Designing a nanobody against CcgAII

The starting design is a 121-residue nanobody with no reliably predicted position on its target, the CcgAII protein of Enterobacterales. Every structure and binding outcome here comes from computation, and none from measurement.

Target sequence: MCEYHDYEIINKYRNIFSELSKTEQSRCGCVYEMYQRNLSTAIDGYLSELTQEDKRKVIQLARAEFDYISPEEITEAIRQNQEDGYCSHGLDPNCCPLGCGDI

Starting nanobody: QVQLVETGGGSVQAGDSLTLSCAASERTFSKLNIGWYRQVPGKEREPVAALNPGGRYINYADSVEGRFTISRDNAKNTMYLRMSSLKPEDTAVYYCAAYYPDPGRPRTYYWGQGTQVTVSS

Backbone model:
């Protein structure tokens, strides 16, 4: 059973991250990987304000419900995409659903 | 390999509703990004709707927003496209699609064979 503090922290950040998700969806709209990277970066800003104990719990929430990937994972994904010939959104430019091949 | 099979297409009148279904063969279906695309003969396949595993990312083409709804049932490994207020312009072959969202995985879309939707005036 979660402690009352853990319940409050998780609910607080679920609400915050839900609003961030809505914002990033409206801005990135059409490309999932841009949404995922931008949302994860916004989440990182909130993680820096937490104690290490609370951070672990909030990261678990972010990964479970908000598709969170770490800054290190983002950096590696960008490097791999460039080596594999994918566009900046992580897709084959000709197969990008939103026409990234025009960029 | 992920195998996808669409059902639910058919001929209807303008203003009618249809729901397309797409069954997936993959036990990790709950971890896939899913989407619907459509193609008119002689034109490029275009996106219609997309949905991430958690349901918080959802995107629609401008031409269908407010009329179409994408959803998934992870227990049945099935995705849906509920289409309402159909117009003749919605006539196309509809394809379901899926891919893994993980940053380190290949960006390969898995496609169904397509189902025809025809909307008459």
């Amino acid at each position: 059973m979660c402690e009352y503090h853990d319940y409050e922290i998780i609910n607080k950040y679920r609400n915050i991250f839900s609003e961030l998700s809505k914002t990033e969806q409206s801005r990135c709209g059409c490309v999932y990987e841009m949404y995922q990277r931008n949302l994860s970066t916004a989440i990182d800003g909130y993680l820096s304000e937490l104690t290490q104990e609370d951070k672990r719990k909030v990261i678990q929430l972010a990964r479970a419900e908000f598709d969170y990937i770490s800054p290190e994972e983002i950096t590696e994904a960008i490097r791999q995409n460039q080596e594999d010939g994918y566009c900046s959104h992580g897709l084959d430019p000709n197969c990008c659903p939103l026409g990234c091949g025009d960029i | 390999q992920v195998q996808l099979v669409e059902t639910g297409g058919g001929s209807v009148q303008a203003g009618d509703s249809l729901t397309l279904s797409c069954a997936a063969s993959e036990r990790t279906f709950s971890k896939l990004n899913i989407g619907w695309y459509r193609q008119v003969p002689g034109k490029e396949r275009e996106p219609v709707a997309a949905l991430n595993p958690g349901g918080r990312y959802i995107n629609y083409a401008d031409s269908v927003e407010g009329r179409f709804t994408i959803s998934r049932d992870n227990a049945k490994n099935t995705m849906y496209l509920r289409m309402s207020s159909l117009k003749p312009e919605d006539t196309a072959v509809y394809y379901c699609a899926a891919y893994y969202p993980d940053p380190g995985r290949p960006r390969t879309y898995y496609w169904g064979q397509g189902t025809q939707v025809t909307v008459s005036s």

Residues are numbered sequentially along each chain, without an antibody numbering scheme. Each variant is made from, and compared with, the best design so far, called the baseline.

1. True or false: the R56G variant is predicted to outperform the baseline in binding. False, it is predicted to underperform. The mutation strips a long, positive side chain from CDR2 and makes the backbone more flexible. Neither design docks convincingly, so the loss cannot be traced to a contact.

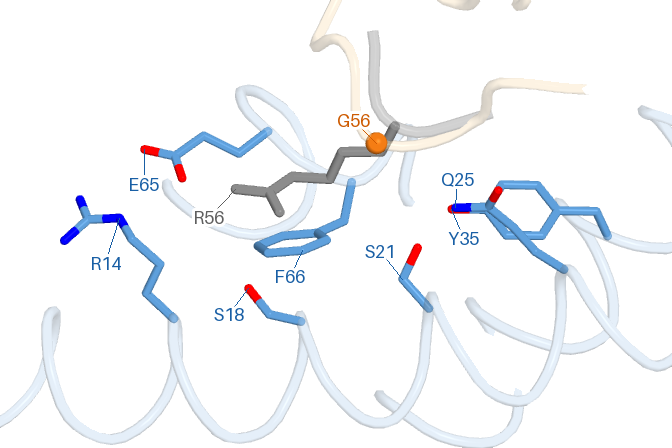
R56G with target residues including Ser18, Glu65 and Phe66, the old side chain in gray, the new in orange and the target's residues in blue. Each close-up shows one of several predicted models, with close polar atoms joined by dashes; the text goes by what most predictions agree on, which may be fewer bonds.

2. Might the I58A/P101L variant be expected to bind more poorly? Yes, poorer binding is expected. CDR2 loses hydrophobic bulk and CDR3 loses a stiffening proline. The nanobody's placement remains uncertain, and either mutation could be responsible.

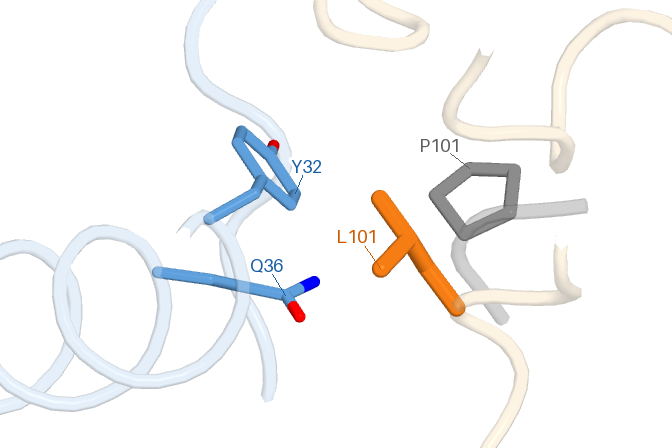
P101L with target Tyr32 and Gln36.

3. Is the Y57L variant predicted to be a stronger or weaker binder than the baseline? Weaker. Leucine is hydrophobic but lacks tyrosine's ring and hydroxyl. This CDR2 position may prefer an aromatic side chain, though there are no dependable contacts to confirm it.

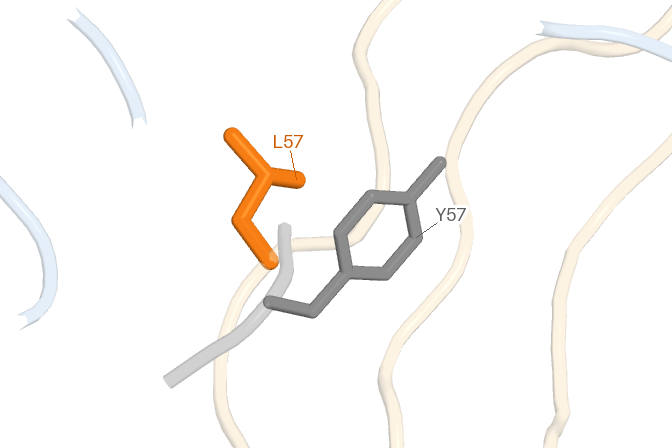
Y57L, with the old binder overlaid on the new pose and no target residue near enough to draw.

4. What is the expected affinity change for the R56L/Y109N variant? None to speak of. CDR2 trades a charge for a hydrophobic group, and CDR3 trades a ring for a small amide. The docking is still unresolved, and the mutations could be harmless or could offset each other. Neither is kept.

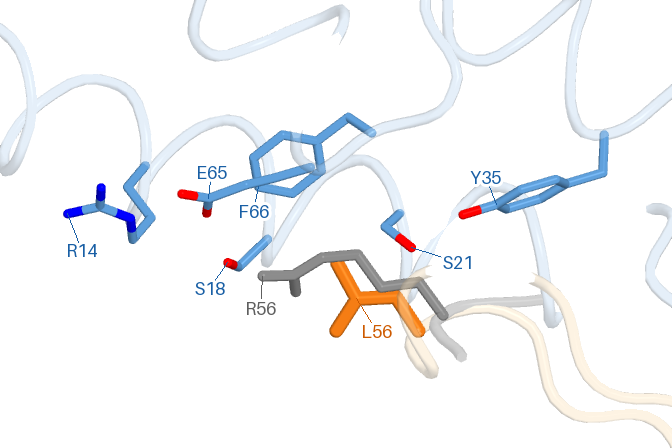
R56L with target residues including Tyr35, Glu65 and Phe66.

5. Is a colleague right that the N33S variant should bind more poorly than the baseline? Yes, the prediction agrees. Serine keeps this CDR1 position polar but shortens it. Asparagine's reach or its amide may matter, although no trustworthy pose shows how.

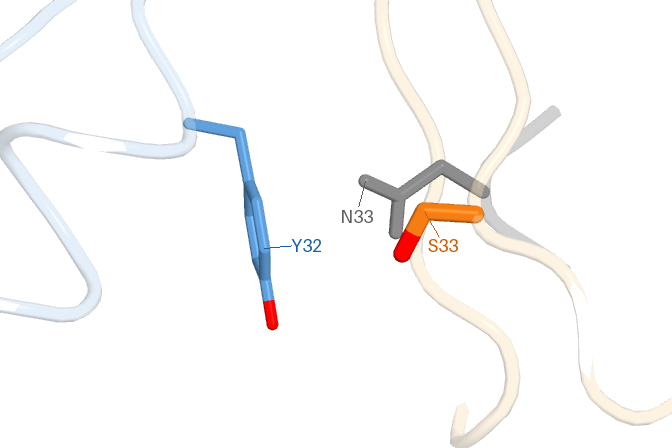
N33S with target Tyr32.

6. What consequence does N52R have for predicted binding? It becomes weaker. A long, charged side chain replaces a compact, neutral one in CDR2. Crowding is one possible cause, but the models are too uncertain to say.

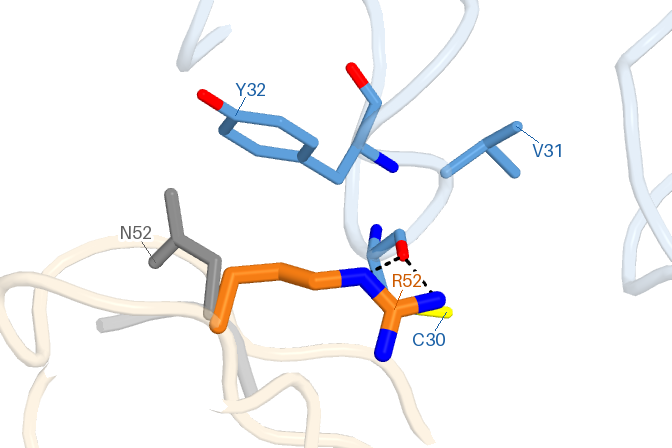
N52R with target Cys30, Val31 and Tyr32, the old binder overlaid on the new pose.

7. True or false: the Y57R/R107I variant would beat the baseline in predicted binding. False, it would fall short. CDR2 loses a ring and CDR3 a positive charge, with no settled pose before or after. The result fits an aromatic preference at binder position 57, but R107I could also contribute.

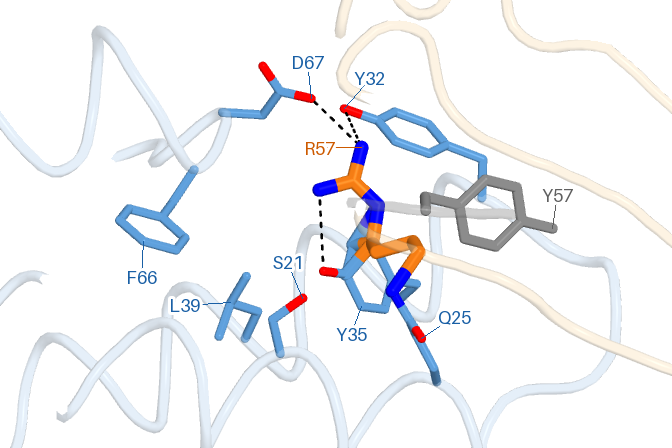
Y57R with target residues including Gln25, Tyr32 and Tyr35.

8. Might the G104S variant be expected to bind more poorly? No, binding should be similar. The new CDR3 serine makes no consistent contact with the target, which may be why it matters so little. The starting design remains the baseline.

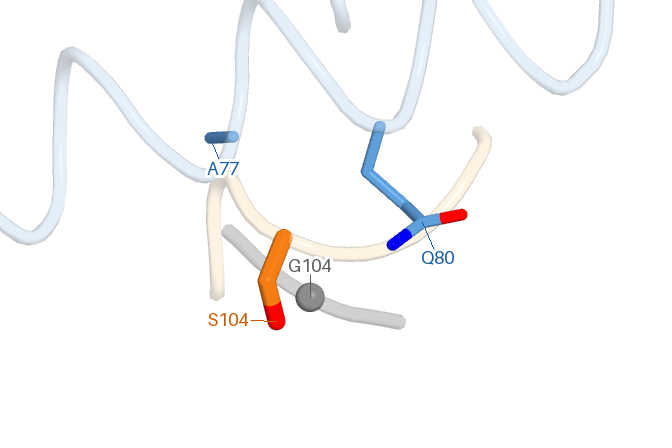
G104S with target Ala77 and Gln80.

9. Is the Y57W variant modelled as a stronger or weaker binder than the baseline? Stronger. Whereas the tyrosine design has no clear pose, the CDR2 tryptophan rests against target Gly29, Tyr32 and Tyr35 and hydrogen-bonds to the Gly29 backbone. Its broad indole ring suits an aromatic patch and carries a hydrogen-bond donor, a combination that plausibly anchors the loop and that leucine and arginine lack. Y57W enters the baseline.

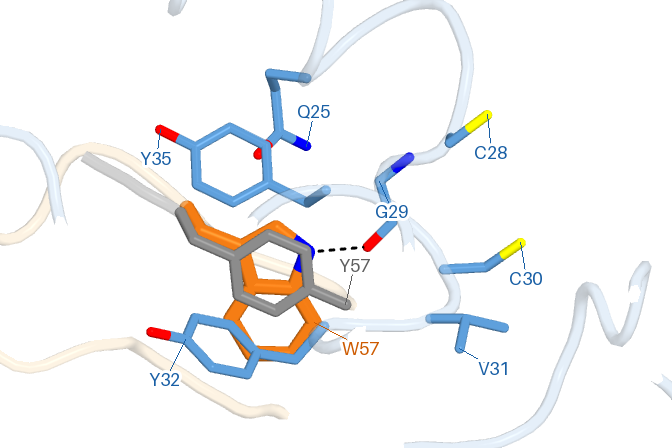
Y57W with target residues including Gly29, Tyr32 and Tyr35.

10. What is the expected affinity change for the N52S/Y99R variant? An increase. In CDR2, Ser52 keeps asparagine's packing against target Tyr32 but drops its hydrogen bond to Asp67. In CDR3, Tyr99 only grazes target Tyr32, whereas Arg99 forms a salt bridge with Glu33, lies against Ile103 and hydrogen-bonds to that residue's backbone. The nanobody shifts, and its framework Tyr37 gains hydrogen bonds to target Asp102 and the Ile103 backbone, plus packing against Ile103. A positive charge seems well suited to Glu33 and the target's acidic C-terminal tail, but neither mutation is tested alone. Both are carried forward.

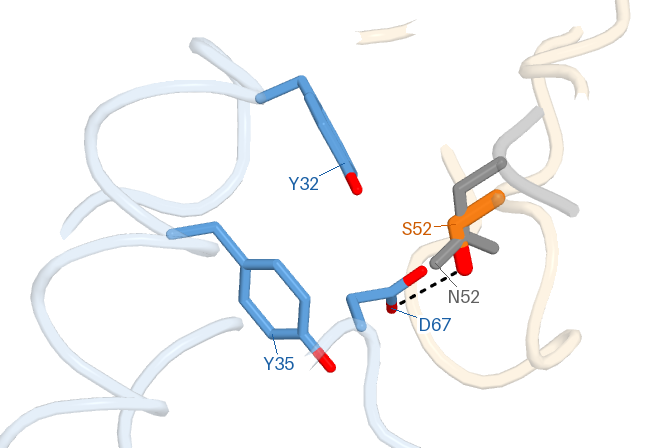
N52S with target Tyr32, Tyr35 and Asp67.

11. Is it true, as a colleague thinks, that the N33T variant should bind more poorly? Yes, predicted binding is far poorer. In CDR1, Asn33 sits against both target Tyr32 and Ile103, while threonine merely brushes Tyr32. The pose moves: binder Tyr37 loses its hydrogen bonds to the tail, and binder Pro47 leaves target Gly101. New contacts with target Glu65, Glu73 and Asn81 do not compensate. Since serine also fares worse, asparagine's longer reach probably matters.

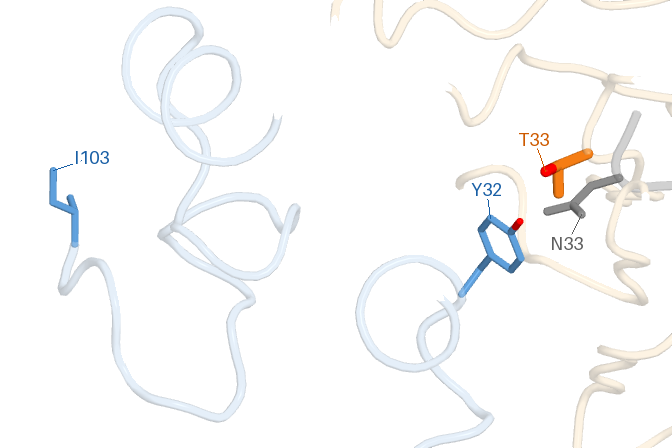
N33T with target Tyr32 and Ile103.

12. What does P101T do to predicted binding? It leaves it essentially unchanged. Proline and threonine both lean on target Tyr32 from CDR3. Binder Asn33 loses its contact with that ring and binder Tyr37 its hydrogen bonds to the tail, while contacts form with target Glu65, Glu73 and Asn81. Much of this exchange also occurs with N33T, so it is unlikely to explain that large loss by itself. The baseline keeps Pro101.

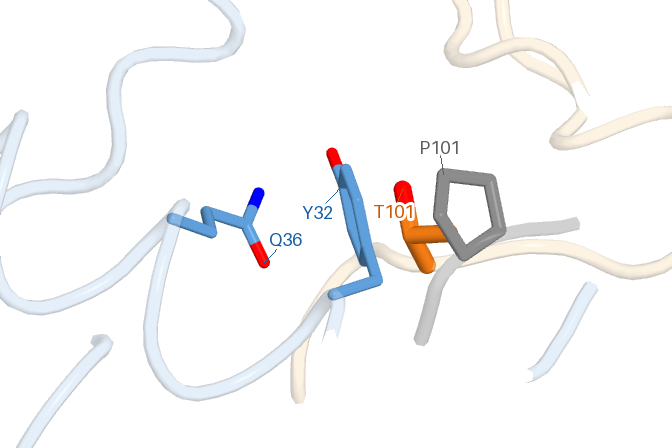
P101T with target Tyr32 and Gln36.

13. True or false: the R56E variant is predicted to bind better than the baseline. False, it is predicted to bind worse. From CDR2, Arg56 hydrogen-bonds to target Ser18, forms a salt bridge with Glu65 and lies against Phe66. Glutamate keeps only the Phe66 contact, and binder Arg107 loses a hydrogen bond to the target Cys95 backbone. Lost polar bonds and a like charge near Glu65 are the likely costs. Glycine also fares worse here, although the earlier R56L/Y109N tie cautions against calling arginine indispensable.

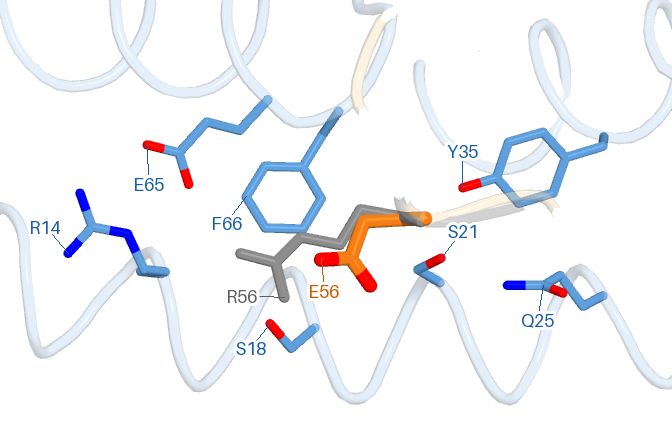
R56E with target residues including Ser18, Glu65 and Phe66.

14. Might the I58V/G104D variant be expected to bind more poorly? Yes, weaker binding is expected. In CDR2, Val58 preserves isoleucine's backbone hydrogen bond to target Gln25. In CDR3, Gly104 skims target Asn81, while aspartate finds no lasting partner. Binder Tyr37 lets go of target Asp102 and Ile103, although contacts appear with target Glu65 and Gly90. Extra negative charge may be unwelcome on this acidic target, but the two mutations' effects cannot be separated.

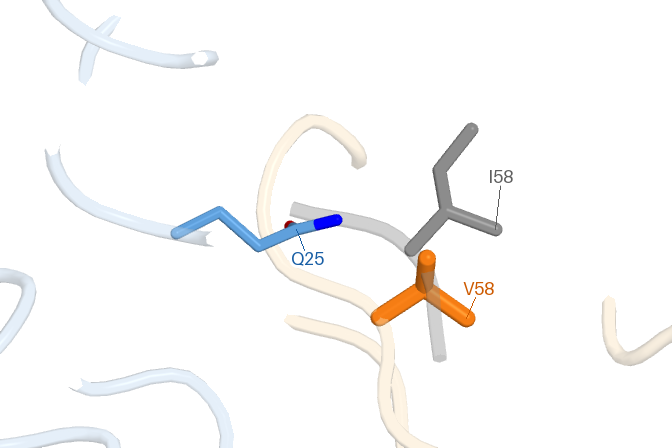
I58V with target Gln25.

15. Is the I58T variant predicted to be a stronger or weaker binder? Neither, it is about on par with the baseline. The hydrogen bond to target Gln25 uses the CDR2 backbone and survives the swap. Elsewhere, contacts form with target Tyr32, Glu65 and Cys100, and the bond to Cys95 disappears. This tolerance casts suspicion on G104D in the previous variant, without proving the case. Ile58 stays.

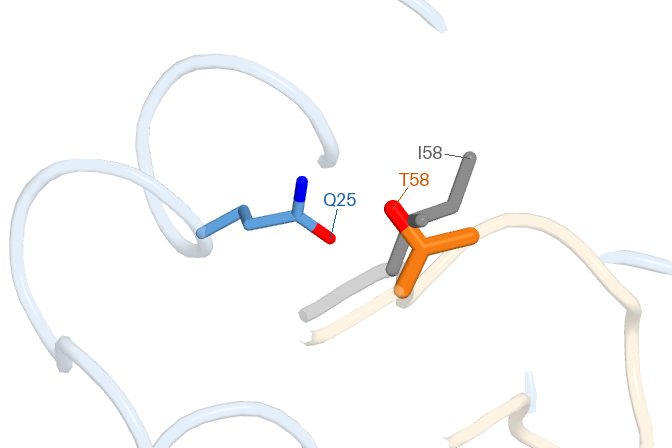
I58T with target Gln25.

16. What affinity change is expected for the A97I/Y109K variant? Little or none. Both mutations lie in CDR3. Ile97 presses against target Ile103, which alanine hardly reaches. Lys109 replaces tyrosine's hydrogen bond to target Asp102 with a salt bridge but gives up its packing against Ile103. Binder Tyr37 also loses its hold on Ile103, and contacts rearrange elsewhere. Gains and losses appear to cancel, and the baseline stands.

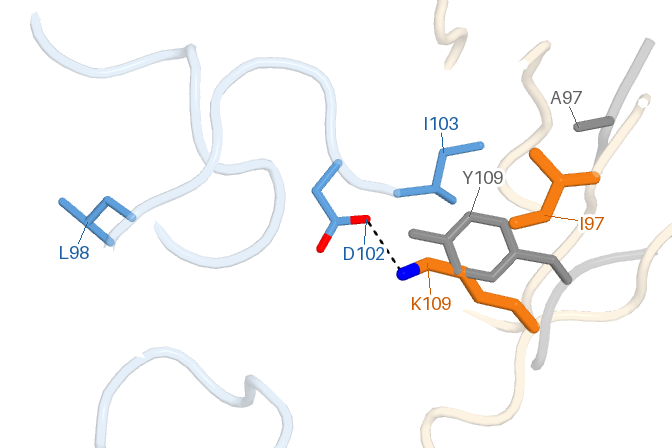
A97I/Y109K with target Leu98, Asp102 and Ile103.

17. Is a colleague right to expect poorer binding from the G54S variant? No, it is predicted to bind more strongly. In CDR2, Gly54 makes only glancing contact with target Glu65 and Asp67. Serine nestles against Glu65 and hydrogen-bonds to Asp67 through both backbone and side chain, as suits a small donor facing a carboxylate. Binder Arg56 gains a bond to the Glu65 backbone, and binder Arg107 loses its bond to target Cys95. Those two changes also accompany the I58T tie, so serine's own contacts are the likelier cause. G54S is kept.

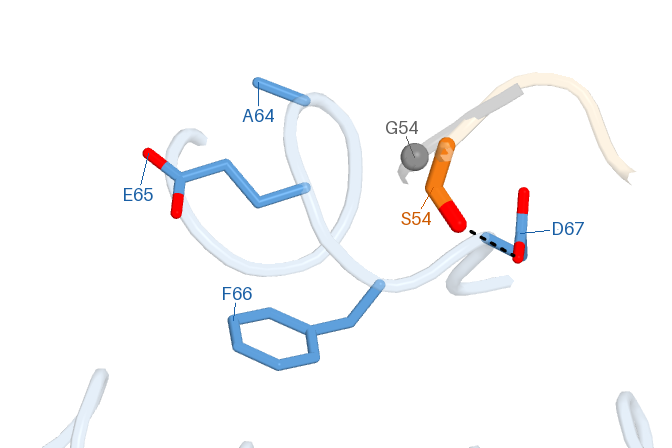
G54S with target Ala64, Glu65, Phe66 and Asp67.

The best design overall carries N52S/G54S/Y57W/Y99R. It is predicted to bind far better than the starting design, and its interface is modelled with moderate confidence.

Final nanobody: QVQLVETGGGSVQAGDSLTLSCAASERTFSKLNIGWYRQVPGKEREPVAALSPSGRWINYADSVEGRFTISRDNAKNTMYLRMSSLKPEDTAVYYCAARYPDPGRPRTYYWGQGTQVTVSS

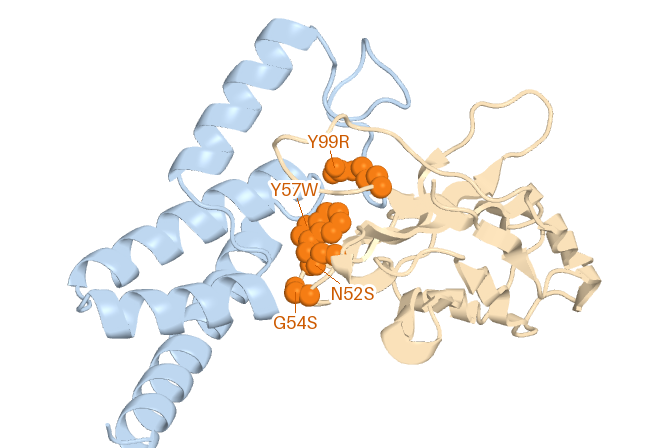
The whole final complex, with the target in pale blue, the binder in pale orange and side chains that differ from the start as orange spheres.

The predictions favor a binder that holds the target's aromatic patch around Tyr32 while supplying donors and positive charges to nearby acidic residues. In CDR2, this means a large aromatic at position 57, where tryptophan covers target Cys30, Val31, Tyr32 and Tyr35 and bonds to the Gly29 backbone. Small polar side chains suit positions 52 and 54, whose serines both bond to target Asp67 in the final model. Arginine suits position 56, opposite target Glu65.

Around target Glu33 and the tail, the favored design uses Arg99 and Arg107, each pairing with Glu33 and bonding to the Ile103 backbone. Binder Tyr37 and Tyr109 bond to target Asp102 and rest against Ile103. In CDR1, asparagine is preferred at position 33, next to target Tyr32.

The predictions argue against serine or especially threonine at binder position 33, arginine at 52, glycine or glutamate at 56, and loss of the ring at 57, with weaker evidence against aspartate at 104. Positions 58 and 101 tolerate threonine without benefit. A new contact is best judged alongside whatever the rest of the interface gives up for it.